Designing an antibody against a DUF3775 domain protein

The starting design is an antibody Fv modelled on its target, a DUF3775 domain-containing protein from Bacillota.

Starting design: VH: EVQLVESGGGLIQPGGSLRLSCVVSGFTVSKHDVSWIRQAPGKGLEWVSVIQHDGQTYYADSVKGRFTISRDSSQNTLYLQMNSLRAEDTAVYYCARLSVLKDAWGQGTLVTVSS VL: DIQMTQSPSPLSASVGDRVTITCQASQDISASVNWYQQKPGKAPKLLIHDTNKLQAGVPSRFSGSGSGTDFTFTISSLQPEDIATYYCQQDPTYPWTFGGGTKVEIK

Target: MLLLRSDKMIKDVEGRIEIFRDIIKLAEKRRKLVESNREYTKENDTLKNYVDNLSFEDVKVLQTVMYLGRDREYDENLSSSEIYKEVRKSFDMQGWDSKEIEAHQMTGKVPLDQYLNSGLEILEINWEK

Modelled complex:
């Protein structure tokens, strides 16, 4: 047991790989319709319903990884576990709205798939396996 | 400590070209998404362009086809090549790493496009 | 592109006043409005992200609220150091767009 609490927090991200994969695929489909100026109501509703069935902790993990991936503001000298821990701690200190509000903000980002993929890349987590 | 320092602004005639530089310290420019944002004198902020860590670029419609964002990892520097300049491109140009937790901005460089 | 319309501009108030700035988006932005402060001669600084989440070190007199297309930024008791121009900004969709700004002055 080396980096006890930091390793446990990154394992919470790793333990949600199926959730990340599902959302990335749903969000990519929606983004491509939006960018093609095509109807996307069904895809939007599917994505929102998927996220609505998640736990609040799932949504917090997703929001943390999404903003990490979108902003790419992180200390390059830290391990993946420390990067996640610092970003998550910052959001925890700011405070969370309800699960419903956090989910609404997250699923409203058209590039959600790109942001999640970017965040997982920073954390060195391969979601496609 | 994160710092971004813009340079290369100046006075240029319409139709001319200019290259802006943004020297970055405190992070590796190629590992982060870095943007250009401009502000015309007495006016509001306008997002101009971003280069993402994977090299993908996006542009505001007002500059597409005329401006090119790029970077040089060996010099840790972001660039904005501005061609076919117009009077409405007159602005202070900022480079920034935008973040919902801690944004970082340069102090800006003034570009004036005037005959 | 999503247009962001701010009001009022400009705004004059006295020290201690409650200042309210509104921002209207041309379409629903999923409660994803950000607020920036820009002091004269300086680069902008993010104060609030996602409608109501304050950046570290931002005084509690600053707050935000709203949903749908209508958003509000409030300074509960204006201080002399709050003289600045304030911008709303949406980030759901590229290109990211800012409101036209609200210059806050002490009268």
């Amino acid at each position: 047991m080396l980096l006890l609490r930091s390793d446990k927090m990154i394992k919470d991200v790793e333990g949600r790989i199926e959730i990340f994969r599902d959302i990335i695929k749903l969000a990519e489909k929606r983004r491509k319709l939006v960018e093609s100026n095509r109807e996307y109501t069904k895809e939007n509703d599917t994505l929102k319903n998927y996220v609505d069935n998640l736990s609040f902790e799932d949504v917090k993990v997703l929001q943390t990884v999404m903003y990490l991936g979108r902003d790419r503001e992180y200390d390059e000298n830290l391990s993946s576990s420390e990067i996640y821990k610092e970003v998550r701690k910052s959001f925890d200190m700011q405070g969370w709205d309800s699960k419903e509000i956090e989910a609404h903000q997250m699923t409203g980002k058209v590039p959600l798939d790109q942001y999640l993929n970017s965040g997982l890349e920073i954390l060195e987590i391969n979601w496609e396996k | 400590e994160v710092q971004l320092v813009e340079s290369g602004g100046g006075l240029i005639q319409p139709g001319g070209s200019l290259r802006l530089s943004c020297v970055v310290s405190g992070f590796t420019v190629s590992k982060h998404d870095v943007s250009w944002i401009r502000q015309a004198p007495g006016k509001g902020l306008e997002w101009v362009s971003v280069i993402q860590h994977d090299g993908q670029t996006y542009y505001a419609d007002s500059v597409k086809g005329r401006f090119t964002i790029s970077r040089d990892s060996s010099q840790n520097t972001l660039y904005l090549q501005m061609n076919s300049l117009r009077a409405e491109d007159t602005a202070v140009y900022y480079c920034a790493r935008l973040s919902v937790l801690k944004d970082a901005w340069g102090q800006g460089t003034l570009v004036t496009v005037s005959s | 592109d999503i247009q962001m319309t701010q009001s009022p501009s400009p705004l004059s108030a006295s020290v201690g006043d409650r200042v309210t700035i509104t921002c209207q988006a041309s379409q629903d932005i999923s409660a994803s409005v950000n607020w920036y402060q820009q002091k004269p001669g300086k680069a902008p600084k993010l104060l609030i992200h996602d409608t109501n989440k304050l950046q570290a070190g931002v005084p509690s007199r600053f707050s935000g609220s709203g949903s749908g297309t209508d958003f509000t930024f409030t300074i509960s008791s204006l201080q002399p150091e709050d003289i600045a121009t304030y911008y709303c900004q949406q980030d759901p969709t590229y290109p990211w767009t800012f409101g036209g700004g609200t210059k806050v002055e002490i009268k």

All structures and binding outcomes here are computed predictions, not measurements. Binder residues are marked HC (heavy chain) or LC (light chain), numbered sequentially along each chain; unmarked residues are the target's. The HC meets Asp71 and the loop carrying Arg72, Glu73 and Glu76, while the LC reaches Arg70, Asp97, Gln105 and Lys109.

1. What comes of changing HC lysine 31 to threonine, HC serine 99 to proline, LC serine 30 to glycine and LC alanine 31 to aspartate? Predicted affinity is far lower. Packing against Glu76, Glu73 and His104 diminishes, suggesting that both chains lose support.

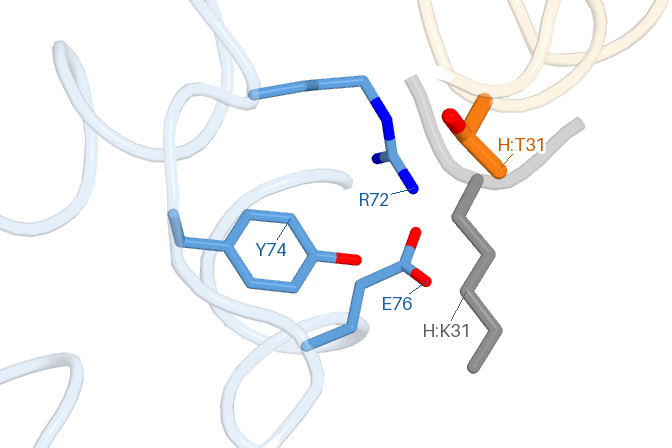
HC lysine 31 (gray) to threonine (orange), with the target's Arg72, Tyr74 and Glu76 in blue. Throughout, dashed lines are the polar contacts of just the one model drawn; only those that persist from model to model count as bonds in the text.

2. How do HC lysine 102 to tyrosine and LC aspartate 28 to tyrosine fare? The mutant ranks far worse than the start. Neither position makes much contact before or after, so the cost may be indirect: the LC loses packing on Arg70 and a hydrogen bond to Gln105.

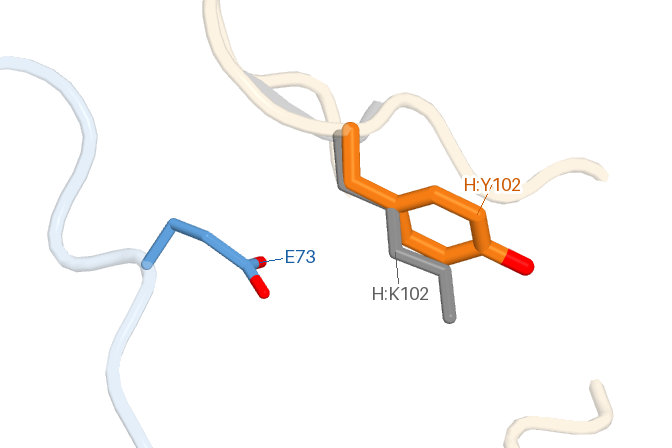
HC lysine 102 to tyrosine, beside Glu73.

3. What about HC tyrosine 58 to valine, LC aspartate 50 to tyrosine, LC leucine 54 to asparagine and LC aspartate 91 to tyrosine? They are predicted to be very damaging. The new rings pack against the target but apparently cannot replace the aspartates' hydrogen bonds to Tyr67 and Gln105 or salt bridge with Arg70.

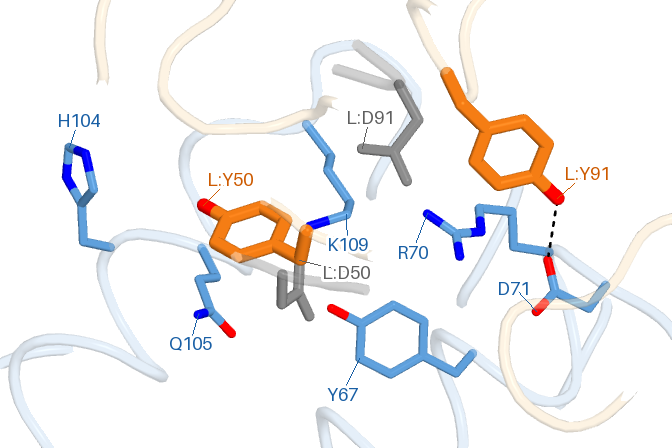
LC aspartates 50 and 91 to tyrosine, with Tyr67, Arg70 and Gln105.

4. What follows from LC threonine 93 to valine and LC tyrosine 94 to leucine? Predicted affinity is higher, making this the best design so far. LC Tyr94 only grazed Tyr115, whereas leucine rests against Pro111, a plausible nonpolar match. LC Val93, like the threonine, just brushes Val110.

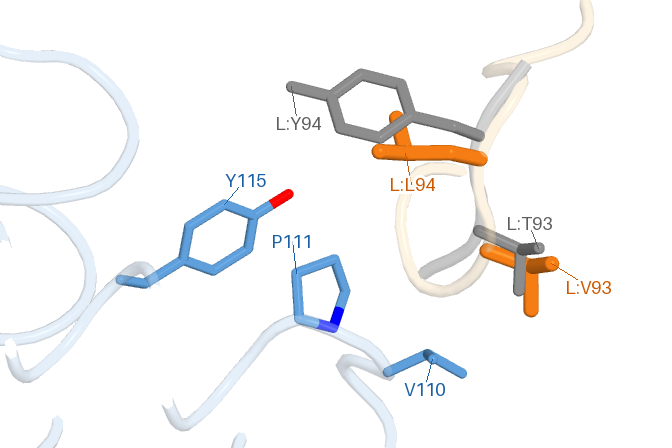
LC threonine 93 to valine and LC tyrosine 94 to leucine, with Val110, Pro111 and Tyr115.

5. On that background, what do HC tyrosine 58 to lysine, HC valine 100 to tyrosine, LC serine 32 to valine and LC proline 92 to serine do? The mutant ranks better, and all four carry forward into the best design so far. The pose shifts, and HC Tyr100 keeps valine's Tyr67 contact while trading Phe91 for Arg70 and Lys109, whose long, cationic side chains suit an aromatic ring. LC Val32 swaps a hydrogen bond for packing on Gly108 and Lys109, and LC Ser92 adds a hydrogen bond to Gly108's backbone. Any of these may contribute.

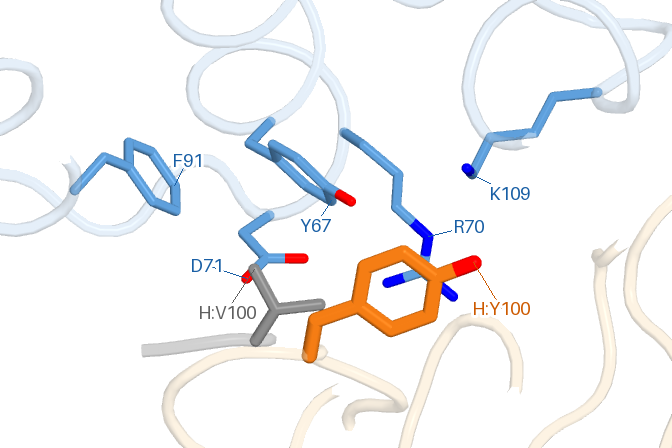
HC valine 100 to tyrosine, among Tyr67, Arg70, Phe91 and Lys109.

6. What happens with HC histidine 32 to aspartate, HC histidine 53 to glutamate, HC tyrosine 100 to glycine and LC histidine 49 to alanine? This is a far poorer predicted binder. Both acids pair with Arg72, but glycine forfeits the ring's packing, and HC Glu53 may repel nearby Glu121.

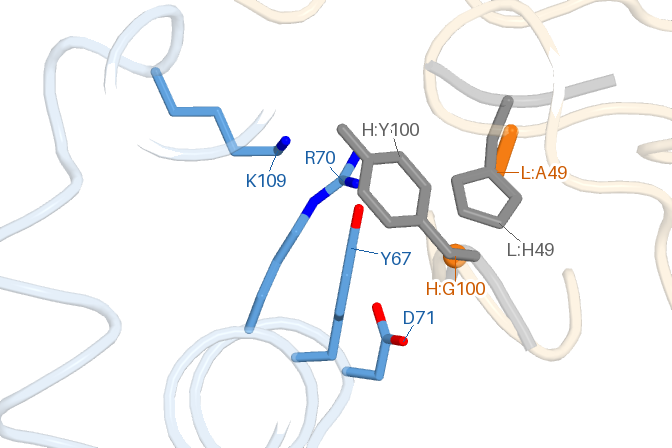
HC tyrosine 100 to glycine and LC histidine 49 to alanine, with Tyr67, Arg70 and Lys109.

7. How do HC lysine 31 to glycine, HC tyrosine 100 to phenylalanine, LC lysine 53 to serine and LC aspartate 91 to tyrosine compare? Together they rank far worse. Phenylalanine preserves tyrosine's contacts, so the likelier cause is losing salt bridges to Glu76, Asp97, Glu102 and Arg70.

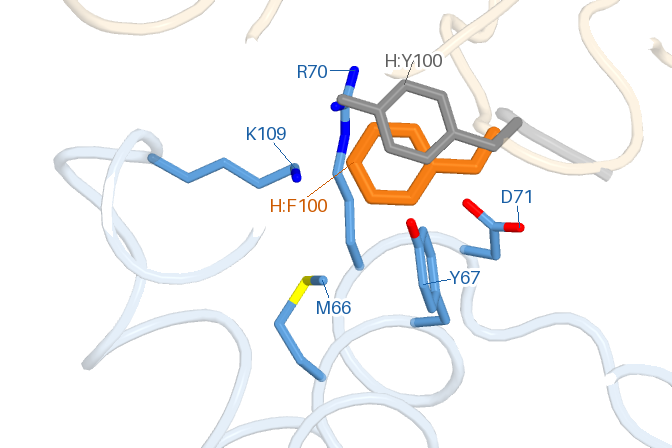
HC tyrosine 100 to phenylalanine, with Tyr67, Arg70 and Lys109.

8. What results from HC serine 99 to tryptophan, HC tyrosine 100 to lysine, LC serine 30 to aspartate and LC valine 32 to proline? Predicted affinity is lower. LC Asp30 gains a salt bridge with Lys48, but HC Trp99 loses serine's hydrogen bond to Asp71, and HC Lys100 lacks the packing against Tyr67 and Lys109.

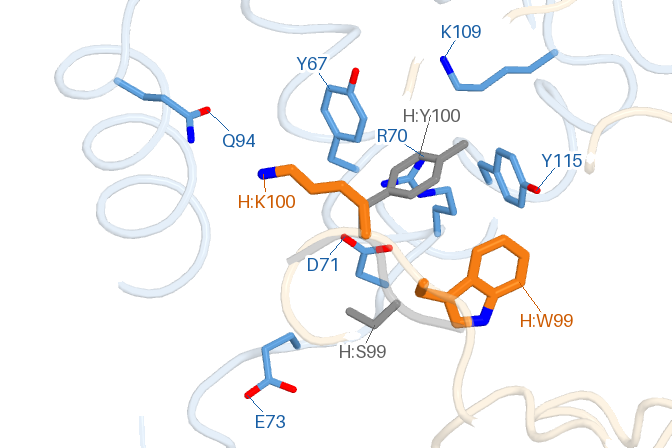
HC serine 99 to tryptophan and HC tyrosine 100 to lysine, near Tyr67, Arg70 and Asp71.

9. What of HC tyrosine 100 to proline, LC histidine 49 to methionine, LC leucine 54 to isoleucine and LC serine 92 to aspartate? The set is predicted to be highly damaging. Although methionine adds packing, proline retains only the Arg70 contact and has no amide hydrogen to offer Asp71. LC Asp92 loses the hydrogen bonds to Gly108 and Val110.

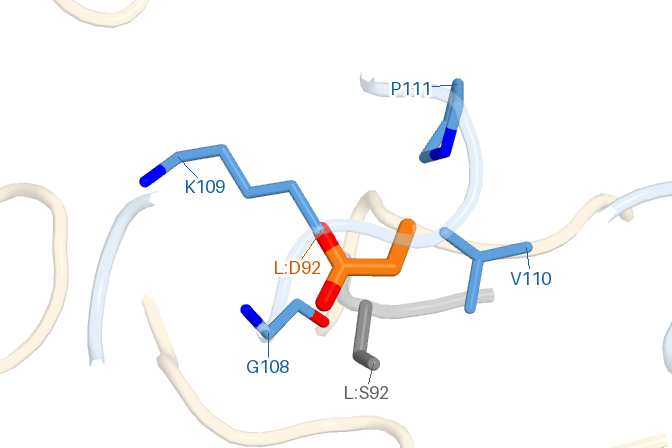
LC serine 92 to aspartate, beside Gly108, Lys109 and Val110.

10. Where do HC arginine 97 to serine, HC leucine 98 to tyrosine, HC leucine 101 to arginine and LC serine 92 to aspartate leave the design? It ranks worse. HC Arg101 takes over the Glu73 salt bridge from HC Arg97, but hydrogen bonds to Arg70, Asp71 and Gly108 disappear.

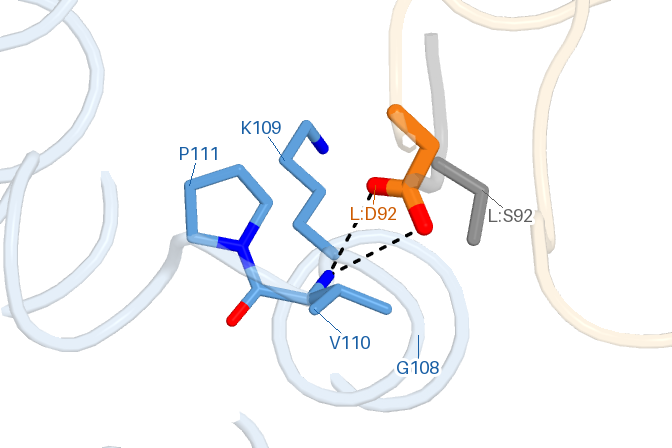
LC serine 92 to aspartate, with Gly108 through Pro111.

11. What is the effect of LC serine 30 to tryptophan, LC valine 32 to alanine, LC aspartate 50 to histidine and LC valine 93 to leucine? Predicted affinity is much lower. The acid that paired with Lys109 is gone, but the modelled pose is too uncertain for contacts to explain the result.

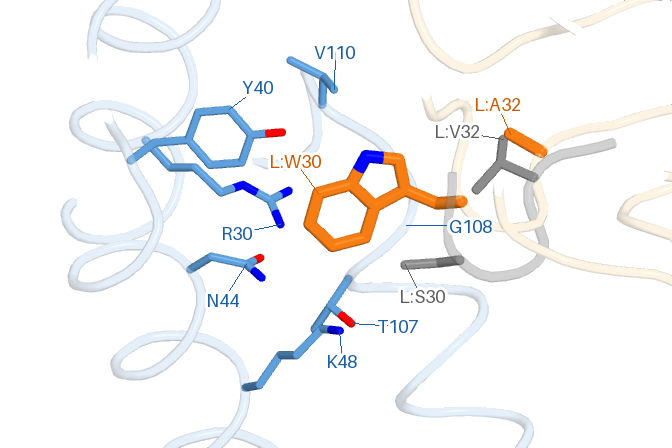
LC serine 30 to tryptophan and LC valine 32 to alanine, with Tyr40, Lys48 and Gly108.

12. How does a mutant with HC lysine 31 to asparagine, HC tyrosine 100 to phenylalanine, LC valine 32 to serine and LC serine 92 to arginine perform? It is a poorer predicted binder. Phenylalanine again keeps the ring's contacts, but the Glu76 salt bridge and valine's packing vanish, and LC Arg92 may repel the target's Arg30.

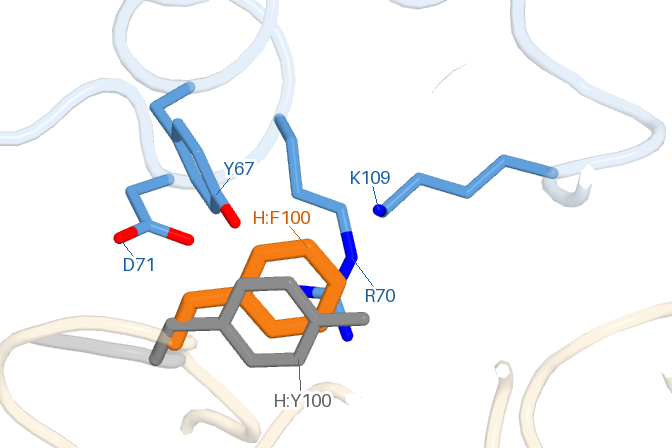
HC tyrosine 100 to phenylalanine, among Tyr67, Arg70, Asp71 and Lys109.

13. What about HC arginine 97 to lysine, LC valine 32 to methionine, LC aspartate 91 to glutamate and LC serine 92 to aspartate? The mutant ranks far worse. Both charge-preserving mutations keep their salt bridges, pointing instead toward methionine's lost Gly108 packing and LC Asp92's lost hydrogen bonds.

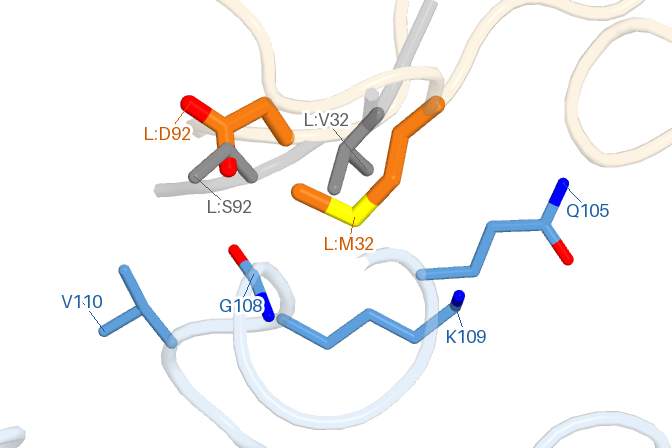
LC valine 32 to methionine and LC serine 92 to aspartate, near Gly108, Lys109 and Val110.

14. What do HC histidine 53 to tryptophan, HC leucine 98 to aspartate, LC asparagine 52 to histidine and LC serine 92 to leucine yield? They give a much poorer predicted binder. Hydrogen bonds to Arg72, Arg70, Gln105 and Gly108, respectively, are lost, and tryptophan's wider packing apparently cannot compensate.

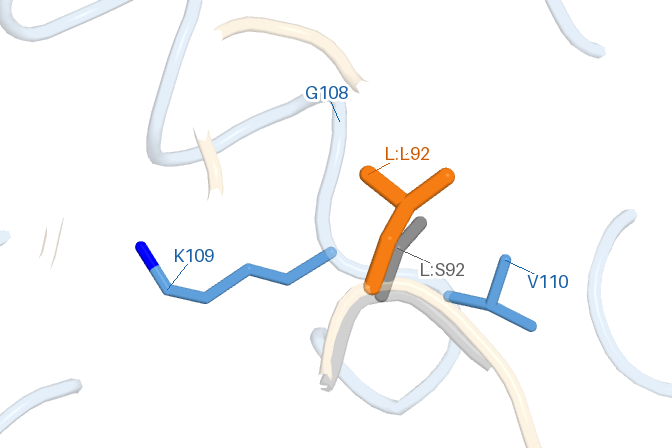
LC serine 92 to leucine, beside Gly108, Lys109 and Val110.

15. How do HC leucine 98 to phenylalanine, HC serine 99 to leucine, LC serine 30 to threonine and LC asparagine 52 to threonine fare? They are predicted to be damaging. LC Thr52 keeps asparagine's hydrogen bonds, but the others give up theirs to Arg70, Asp71 and Lys48, perhaps outweighing new contacts with Val34 and Tyr40.

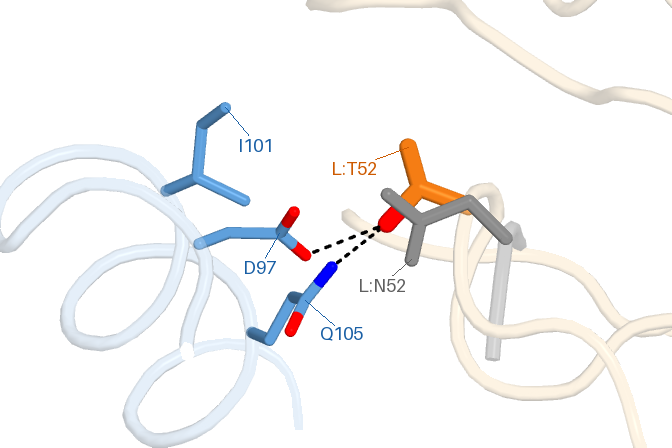
LC asparagine 52 to threonine, with Asp97, Ile101 and Gln105.

16. What comes of HC arginine 97 to serine with LC tryptophan 96 to tyrosine? The pair ranks worse. Tyrosine gains a hydrogen bond to Tyr115, but losing arginine's salt bridge with Glu73 probably costs more.

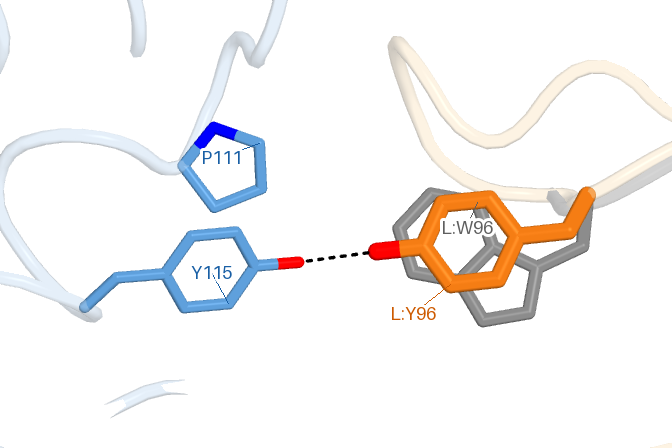
LC tryptophan 96 to tyrosine, near Pro111 and Tyr115.

17. What happens with HC serine 99 to alanine, HC lysine 102 to arginine, LC alanine 31 to glutamate and LC valine 93 to proline? Predicted affinity is far lower. Arginine adds a Glu73 salt bridge, while alanine drops a hydrogen bond to Asp71 and the LC loses bonds to Lys48 and His104. These mixed changes do not clearly explain so large a fall.

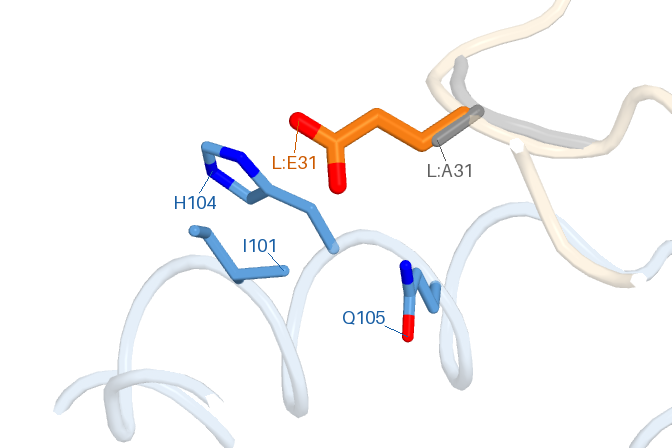
LC alanine 31 to glutamate, with Ile101, His104 and Gln105.

The best design overall is mutant 5, which also carries mutant 4's mutations. It ranks far better than the start, with a confidently predicted interface.

Final design: VH: EVQLVESGGGLIQPGGSLRLSCVVSGFTVSKHDVSWIRQAPGKGLEWVSVIQHDGQTKYADSVKGRFTISRDSSQNTLYLQMNSLRAEDTAVYYCARLSYLKDAWGQGTLVTVSS VL: DIQMTQSPSPLSASVGDRVTITCQASQDISAVVNWYQQKPGKAPKLLIHDTNKLQAGVPSRFSGSGSGTDFTFTISSLQPEDIATYYCQQDSVLPWTFGGGTKVEIK

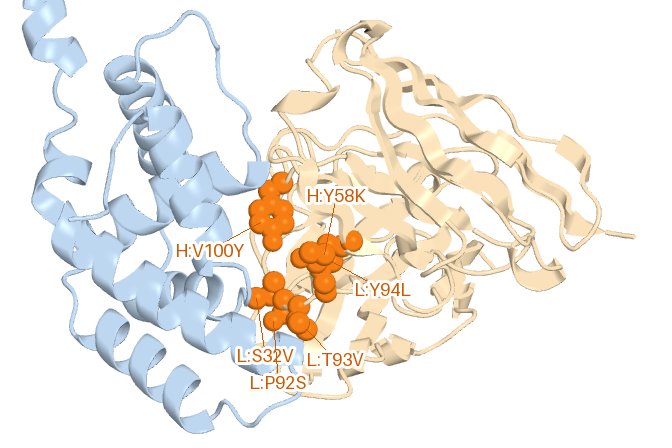
The final complex, with the target pale blue, the binder pale orange and mutated side chains as orange spheres.

The predictions favor an aromatic ring at HC 100 against Tyr67, Arg70 and Lys109. Along Gly108 to Pro111, they favor aliphatic side chains at LC 32, 93 and 94 and a small hydrogen-bonding serine at LC 92. These features arrived in groups, so none earns sole credit.

They also favor matched charges: bases at HC 31, HC 97 and LC 53 facing Glu76, Glu73 and the Asp97–Glu102 pair, and aspartates at LC 50 and 91 facing Lys109 and Arg70. Serines at HC 99 and LC 30 supply hydrogen bonds worth keeping. The predictions discourage trading these polar contacts for bulk, removing the HC 100 ring, or putting charged or large residues at LC 92.